The target is the transcriptional antiterminator Rof from Chitinibacteraceae.

Target sequence: MTHKPYQPIDSDLYDYLELACTNHYKLHVERVGAPEVDGHAKTLFDRDQTEYLQLETHEGLVDVRLDDLNAITPRDRGALFGRIVYR

Starting nanobody, numbered sequentially along the chain: QVQLVESGGGVVQAGGSLRLSCAASGSITSRMALAWYRQAPGNVRRLVAAIMGADANTNYEDSVRGRFTISRDNAENTVSLQMNSLKPEDTAIYYCNVNGVPRGTLEKWQSWGQGTQVTVSS

Predicted starting complex, target first:
């Protein structure tokens, strides 16, 4: 059992996630060390000093650690931002 | 609460340039997305360009990429759209927009300008 300590992401990068959640964007999410996932941005939350993005996927809810994000890309027409690189 | 005023529209020949400017009254922060939309007659209003974040992340409609440049000046509370190599199909009313999220609510708000006409003659 070894897992990296959580490292908070830059506040500018966090702002994109807030906007995605408020617009309910369908995100393509690239992750470090895990398969990419598609889902609608539902909410942001903290658990045990770790921050997560909750996605609604076809197979249910998926929680993504913010420091595991490689990139997000909204798929919605007219989204206010394109692919945002986290790493 | 944020009022937006566009300027810089007009009539220009194809191949020409225009610079649109949008002045905001009220607080504009890096958490807000600033954007230009346009609406041609008979069409829906569509995103042209957006800018967000302290690092000025930009996004463009494909048909204007490489010709238009969005920029913002936080000290002057303005957003601008430099439009080069204009084509007749760029003719539209251009609207300035601010989109933001109040802290802790995940509810968005936005504000629109009144629009400025850009007409590109052949």
């Amino acid at each position: 059992m070894t897992h990296k300590p959580y490292q908070p992401i830059d506040s500018d990068l966090y702002d994109y996630l807030e906007l995605a959640c408020t617009n309910h964007y369908k995100l393509h999410v690239e992750r470090v060390g895990a398969p990419e996932v598609d889902g609608h941005a539902k909410t942001l939350f903290d658990r045990d000093q770790t921050e997560y993005l909750q996605l609604e996927t076809h197979e249910g809810l998926v929680d993504v650690r913010l420091d595991d994000l490689n990139a997000i890309t909204p798929r919605d027409r007219g989204a206010l931002f394109g692919r945002i690189v986290y790493r | 609460q944020v009022q937006l005023v566009e300027s810089g529209g007009g009539v220009v020949q194809a191949g020409g340039s225009l610079r649109l400017s949008c002045a905001a009254s009220g607080s504009i922060t890096s958490r807000m997305a600033l954007a230009w939309y346009r609406q041609a007659p008979g069409n829906v209003r569509r995103l042209v360009a957006a800018i967000m974040g302290a690092d000025a992340n930009t996004n463009y409609e494909d048909s204007v990429r490489g010709r238009f440049t969005i920029s913002r000046d936080n000290a002057e509370n303005t957003v601008s759209l430099q439009m080069n190599s204009l084509k007749p199909e760029d003719t539209a009313i251009y609207y300035c927009n601010v989109n933001g999220v109040p802290r802790g609510t995940l509810e968005k708000w936005q504000s629109w300008g009144q629009g400025t006409q850009v007409t590109v003659s052949s």

All structures and binding outcomes here are computed predictions, and none comes from an assay.

## Step 1: N59->Y

Judged against the starting design, our first baseline, N59->Y confers greatly diminished predicted binding. In the binder's CDR2, N59 hydrogen-bonds to the backbone of target A79 and rests against F81. With tyrosine, no reliable complex emerges, perhaps because the ring is too large for this spot. The baseline stays.

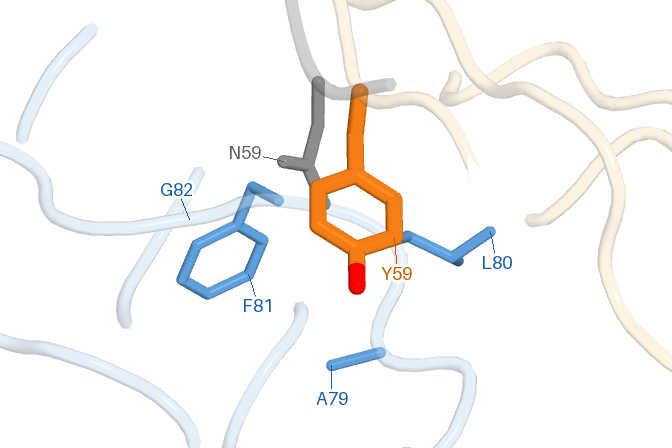
N59->Y beside target A79, L80 and F81, with the old side chain gray, the new one orange and target residues blue. These views use one predicted model apiece and draw its polar contacts as dashes; the discussion ignores those that don't recur across predictions.

## Step 2: M52->F

M52->F, also in CDR2, is a predicted improvement. Phenylalanine keeps methionine's contacts with target D15, Y16 and L19, including a backbone hydrogen bond to Y16. Binder A54 now reaches target D12 and binder D55 hydrogen-bonds to Y16, while binder V101 leaves target T22. A rigid, nonpolar ring plausibly fits this helix face better than a flexible chain. F52 joins the baseline.

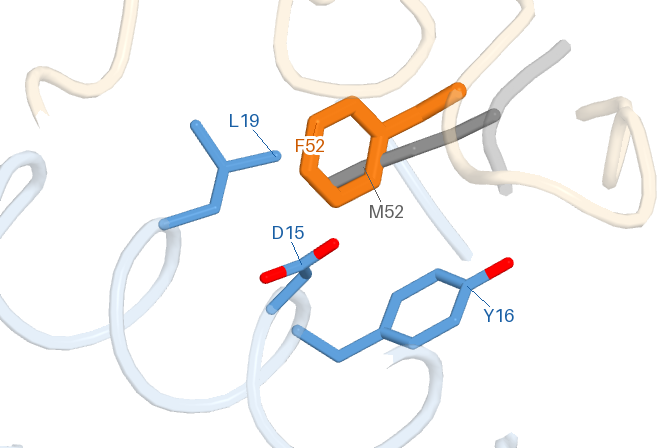
M52->F with target D15, Y16 and L19.

## Step 3: F52->L and N57->H

Consider F52->L with N57->H, a CDR2 pair predicted to worsen binding. L52 still touches target Y16, but trades D15, L19 and the hydrogen bond for L80 and F81. H57 keeps asparagine's contact with Y16, adds target F81 and I84, and hydrogen-bonds to the G82 backbone. These gains on the target's loop may not repay the losses on its helix, though we cannot separate the mutations. Neither is kept.

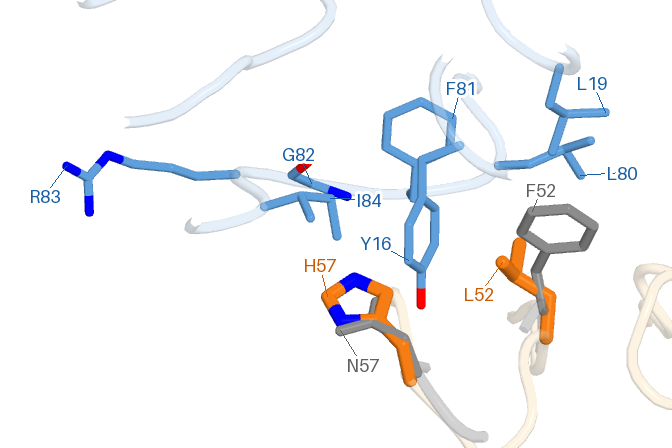
F52->L and N57->H near target Y16, L19, L80, F81, G82 and I84.

## Step 4: F52->H

With F52->H, the binder is expected to bind far less readily. Phenylalanine's seat on target D15, Y16 and L19 gives way to an uncertain placement of the whole binder. Histidine is aromatic but smaller and more polar, which suggests that a ring alone is not enough. F52 stays.

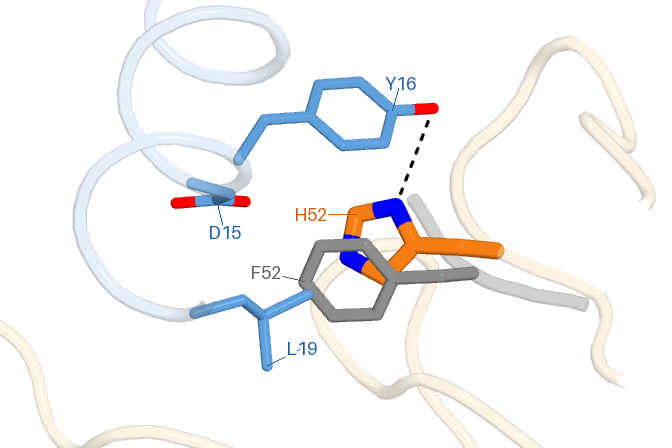
F52->H with target D15, Y16 and L19.

## Step 5: F52->R

Carrying F52->R, the binder is predicted to bind much worse than the baseline. Arginine could in principle pair with target D12 or D15, but no dependable complex forms. The nonpolar surface of target Y16 and L19 probably matters more at this position than the nearby acids. Again F52 stays.

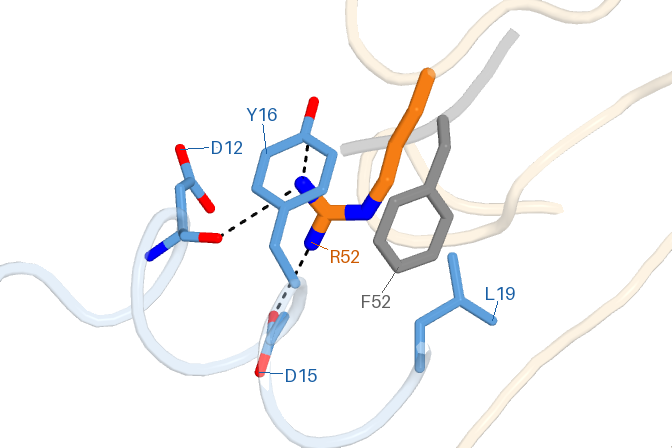
F52->R with target D12, D15, Y16 and L19.

## Step 6: R31->N and A35->Y

Against the baseline, R31->N with A35->Y gives sharply diminished predicted binding. In CDR1, R31 forms salt bridges with target D15 and E18, while A35 only grazes target L80. The variant cannot be placed with confidence. Lost charge pairing, crowding by tyrosine, or both could be responsible, and the pair is dropped.

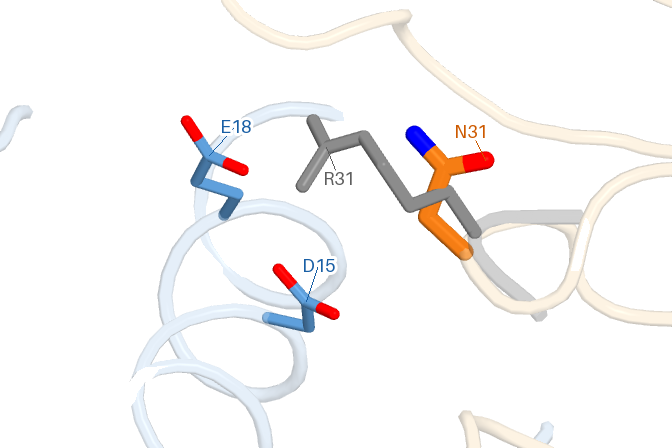
R31->N near target D15 and E18, with the variant laid onto the earlier design's pose.

## Step 7: N99->Q

The prediction for N99->Q, in CDR3, is a large improvement. Asparagine lies against target L80, and glutamine keeps that contact while adding a hydrogen bond to target N23. Binder A33 loosens its contact with L80. The extra methylene probably lets the same amide group reach a partner that was too distant before. Q99 enters the baseline.

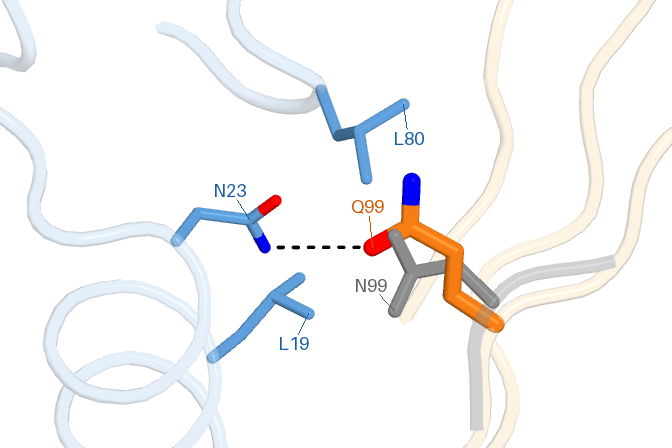
N99->Q with target L19, N23 and L80.

## Step 8: A33->F

Consider A33->F in CDR1, which leaves predicted binding about the same. Alanine only brushes target L19 and L80, whereas phenylalanine presses on both and on Y16. Among other shifts, binder F52 loses target L19 and its hydrogen bond to Y16. The new ring seems to take over part of F52's job without a net gain. The baseline keeps A33.

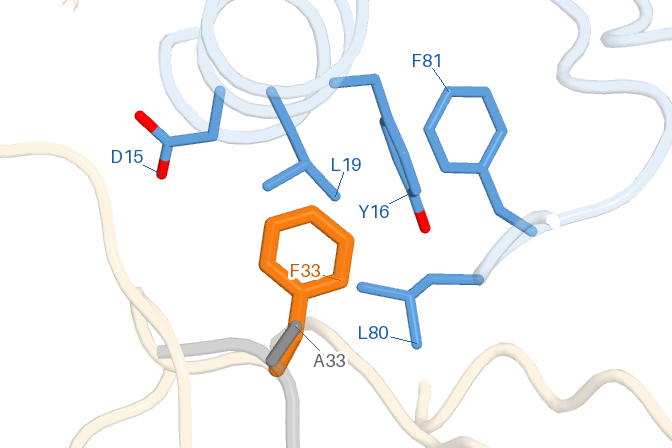
A33->F among target Y16, L19, L80 and F81.

## Step 9: F52->L and E107->M

With F52->L and E107->M, the binder is modelled as binding less readily. L52 holds target Y16 and L19 but loses D15 and the hydrogen bond. In CDR3, position 107 only skims target T22 with either side chain. Binder E61 gains a salt bridge to target R77, but binder Q99 loses its bond to N23. Both L52 variants fall short, hinting that leucine underfills the site, though neither isolates it. The baseline stays.

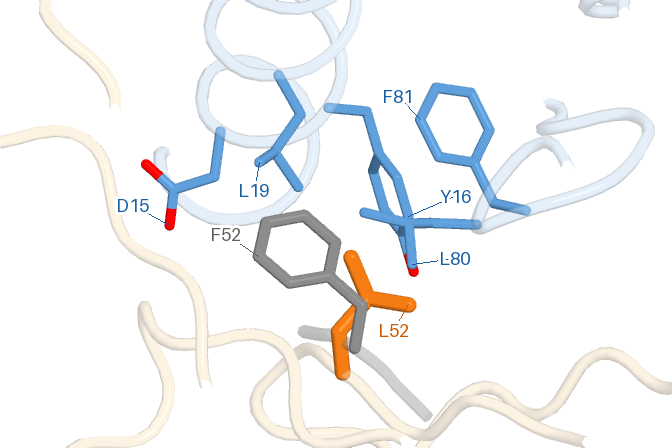
F52->L with target D15, Y16, L19, L80 and F81.

## Step 10: A33->L and E107->I

Carrying A33->L and E107->I, the binder is expected to bind far worse than the baseline. L33 firms up alanine's light contact with target L80, and I107 remains marginal at target T22. Binder A54, N57 and Q99 lose their contacts with target D12, Y16 and N23, respectively. Since phenylalanine is tolerated at 33, bulk alone is a poor explanation. Both mutations are dropped.

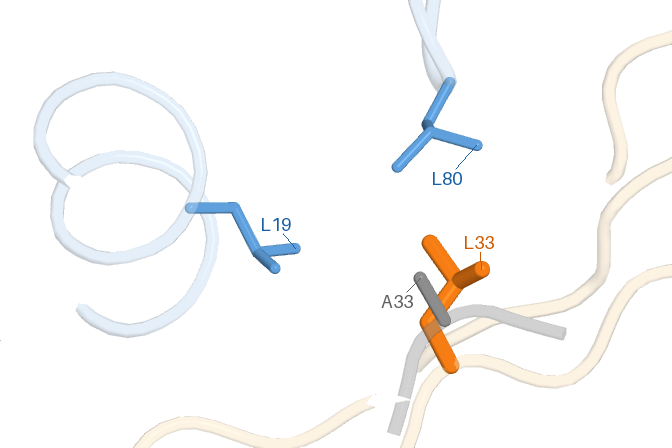
A33->L with target L19 and L80.

## Step 11: R103->Q

Judged against the baseline, R103->Q confers essentially no change in predicted binding. This CDR3 arginine forms salt bridges with target D15 and E18, while glutamine hardly reaches E18. Its charge therefore looks dispensable, perhaps because binder R31 already pairs with the same acids. The baseline retains R103.

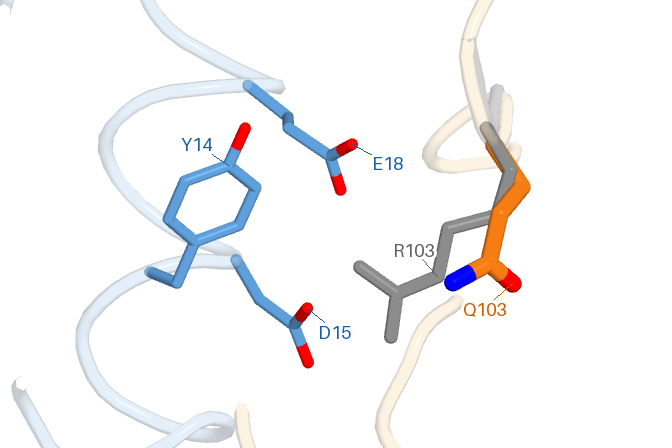
R103->Q with target Y14, D15 and E18.

## Step 12: N59->V and E107->T

N59->V with E107->T amounts to a predicted improvement. V59 gives up the hydrogen bond to target A79 and sits against both L80 and F81. T107 stays at the fringe of target T22, and binder G104 gains a backbone hydrogen bond to target E18. Compact valine may suit this nonpolar loop where tyrosine seems too large, but the credit belongs to the pair. Both join the baseline.

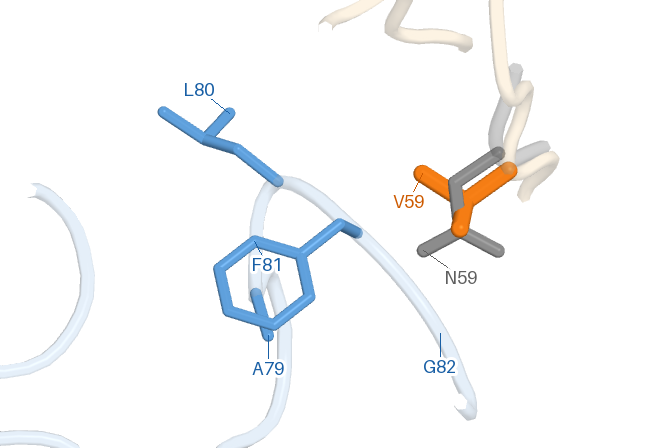
N59->V with target A79, L80, F81 and G82.

## Step 13: R103->L

Consider R103->L, which is predicted to worsen binding greatly. The salt bridges to target D15 and E18 go, and no trustworthy complex remains. Recall that glutamine also removes the charge with no clear penalty. The likelier problem is a branched, nonpolar side chain beside acidic groups that favor water or polar partners. R103 stays.

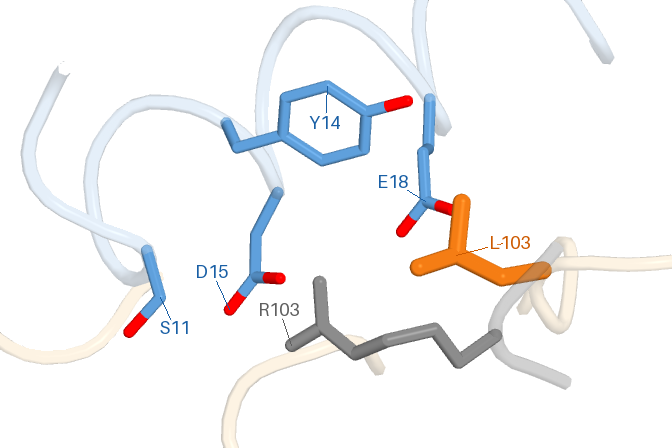
R103->L near target Y14, D15 and E18, with the variant laid onto the earlier design's pose.

## Step 14: A33->N and G104->I

With A33->N and G104->I, the binder is expected to bind much less readily. In the baseline, A33 touches target L80 and the G104 backbone bonds to target E18, but the variant has no convincing placement. Asparagine may sit poorly on a nonpolar patch, or isoleucine may prevent a CDR3 turn that glycine allows. Neither is kept.

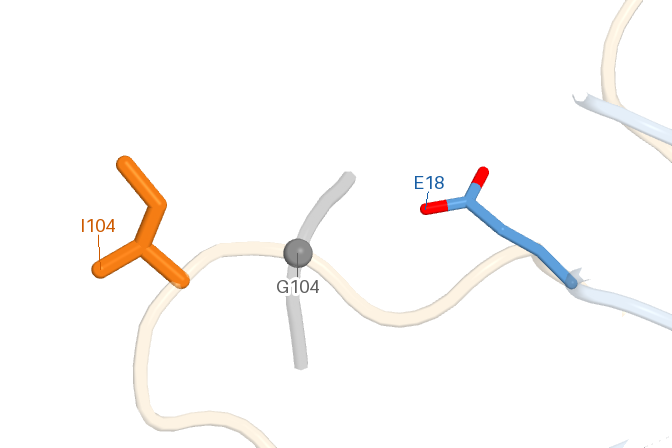
G104->I near target E18, with the variant laid onto the earlier design's pose.

## Step 15: N57->K and L106->F

Carrying N57->K and L106->F, the binder is predicted to fall far below the baseline. N57 ordinarily lies on target Y16, and L106 in CDR3 nestles among target E18, C21, T22 and T43. The variant's placement is too uncertain to read. Phenylalanine may overfill leucine's niche, although the new lysine could equally be the cause. The baseline stays.

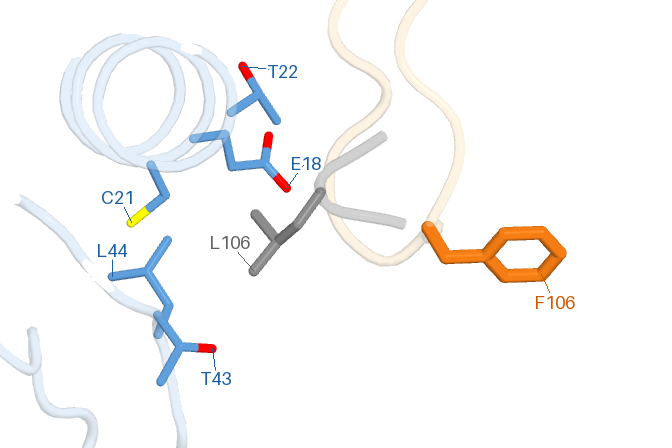
L106->F near target E18, C21, T22 and T43, with the variant laid onto the earlier design's pose.

## Step 16: A54->K

Relative to the baseline, A54->K in CDR2 leaves predicted binding about level. Both side chains touch target D12, and lysine forms no salt bridge with it. The position appears tolerant, and placing opposite charges close together does not guarantee that they pair. A54 is retained.

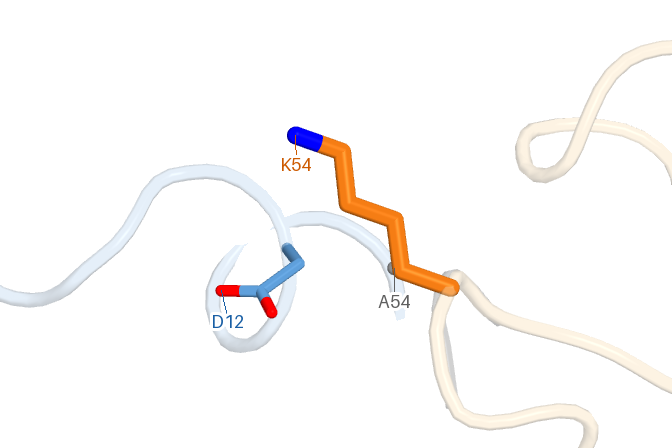
A54->K beside target D12.

## Step 17: G53->Y and L106->R

The prediction for G53->Y with L106->R is a large setback. In CDR2, G53 grazes target Y16, while Y53 makes no lasting contact. R106 trades leucine's snug fit for hydrogen bonds to target T43 and the L44 backbone. Binder F52 loses target L19 and its bond to Y16, and binder Q99 loses its bond to N23. The new bonds apparently cannot offset this wider disturbance, and the pair is dropped.

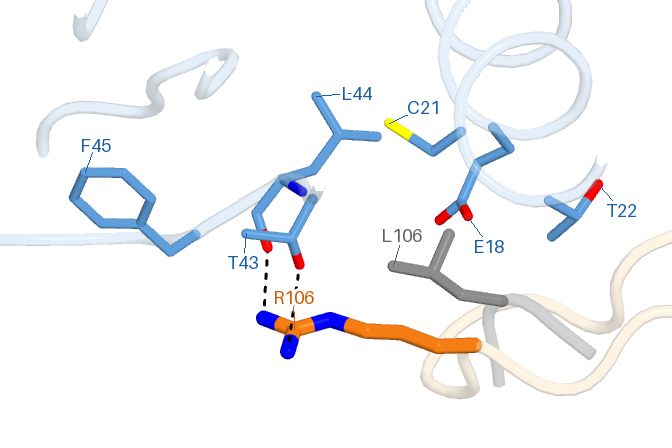
L106->R with target E18, C21, T22, T43 and L44.

## Step 18: R31->F

Consider R31->F, which makes predicted binding much worse. Arginine's salt bridges to target D15 and E18 vanish, and phenylalanine finds no steady partner. Binder L106 also slips off target C21 and T43. This mutation comes alone, so it is our clearest evidence that R31 helps anchor the binder. R31 stays.

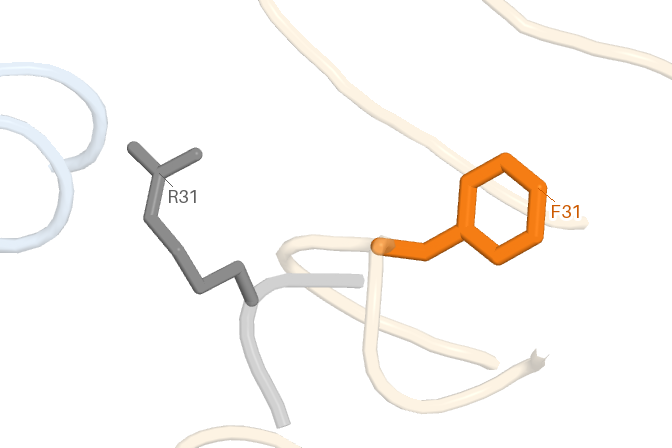
R31->F with the old binder laid onto the new pose, where no target residue is close enough to be drawn.

## What the target wants from a binder

The best design is the baseline from step 12, carrying M52->F, N59->V, N99->Q and E107->T. It is predicted to bind far better than the start, with a confidently modelled interface.

Final sequence: QVQLVESGGGVVQAGGSLRLSCAASGSITSRMALAWYRQAPGNVRRLVAAIFGADANTVYEDSVRGRFTISRDNAENTVSLQMNSLKPEDTAIYYCNVQGVPRGTLTKWQSWGQGTQVTVSS

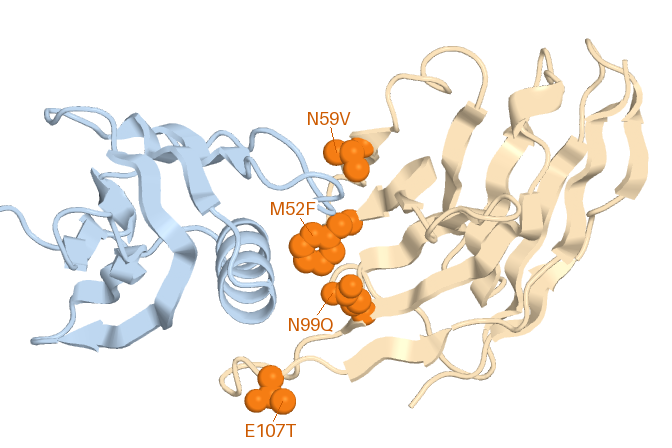
The final complex, with the target pale blue, the binder pale orange and the side chains that differ from the start as orange spheres.

The predictions favor a binder that spans the target's helix from D12 to N23 and its loop around L80 and F81. On the helix, they favor arginine at binder position 31 for target D15 and E18, and a nonpolar aromatic ring at 52 for target Y16 and L19. Glutamine at binder 99 links the helix and loop, bonding to target N23 while touching L80.

Evidence from paired mutations is less certain. It favors compact valine at binder 59 together with threonine at 107, keeping glycine at 104, and keeping leucine at 106 against target C21, T22 and T43. Binder position 103 accepts arginine or glutamine, while phenylalanine at 33 and lysine at 54 bring no clear predicted gain.

The predictions argue against histidine or arginine at binder 52, tyrosine at 59, and nonpolar replacements for the arginines at 31 and 103. They also disfavor new contacts that come at the cost of the hold binder F52 and Q99 have on the target's helix.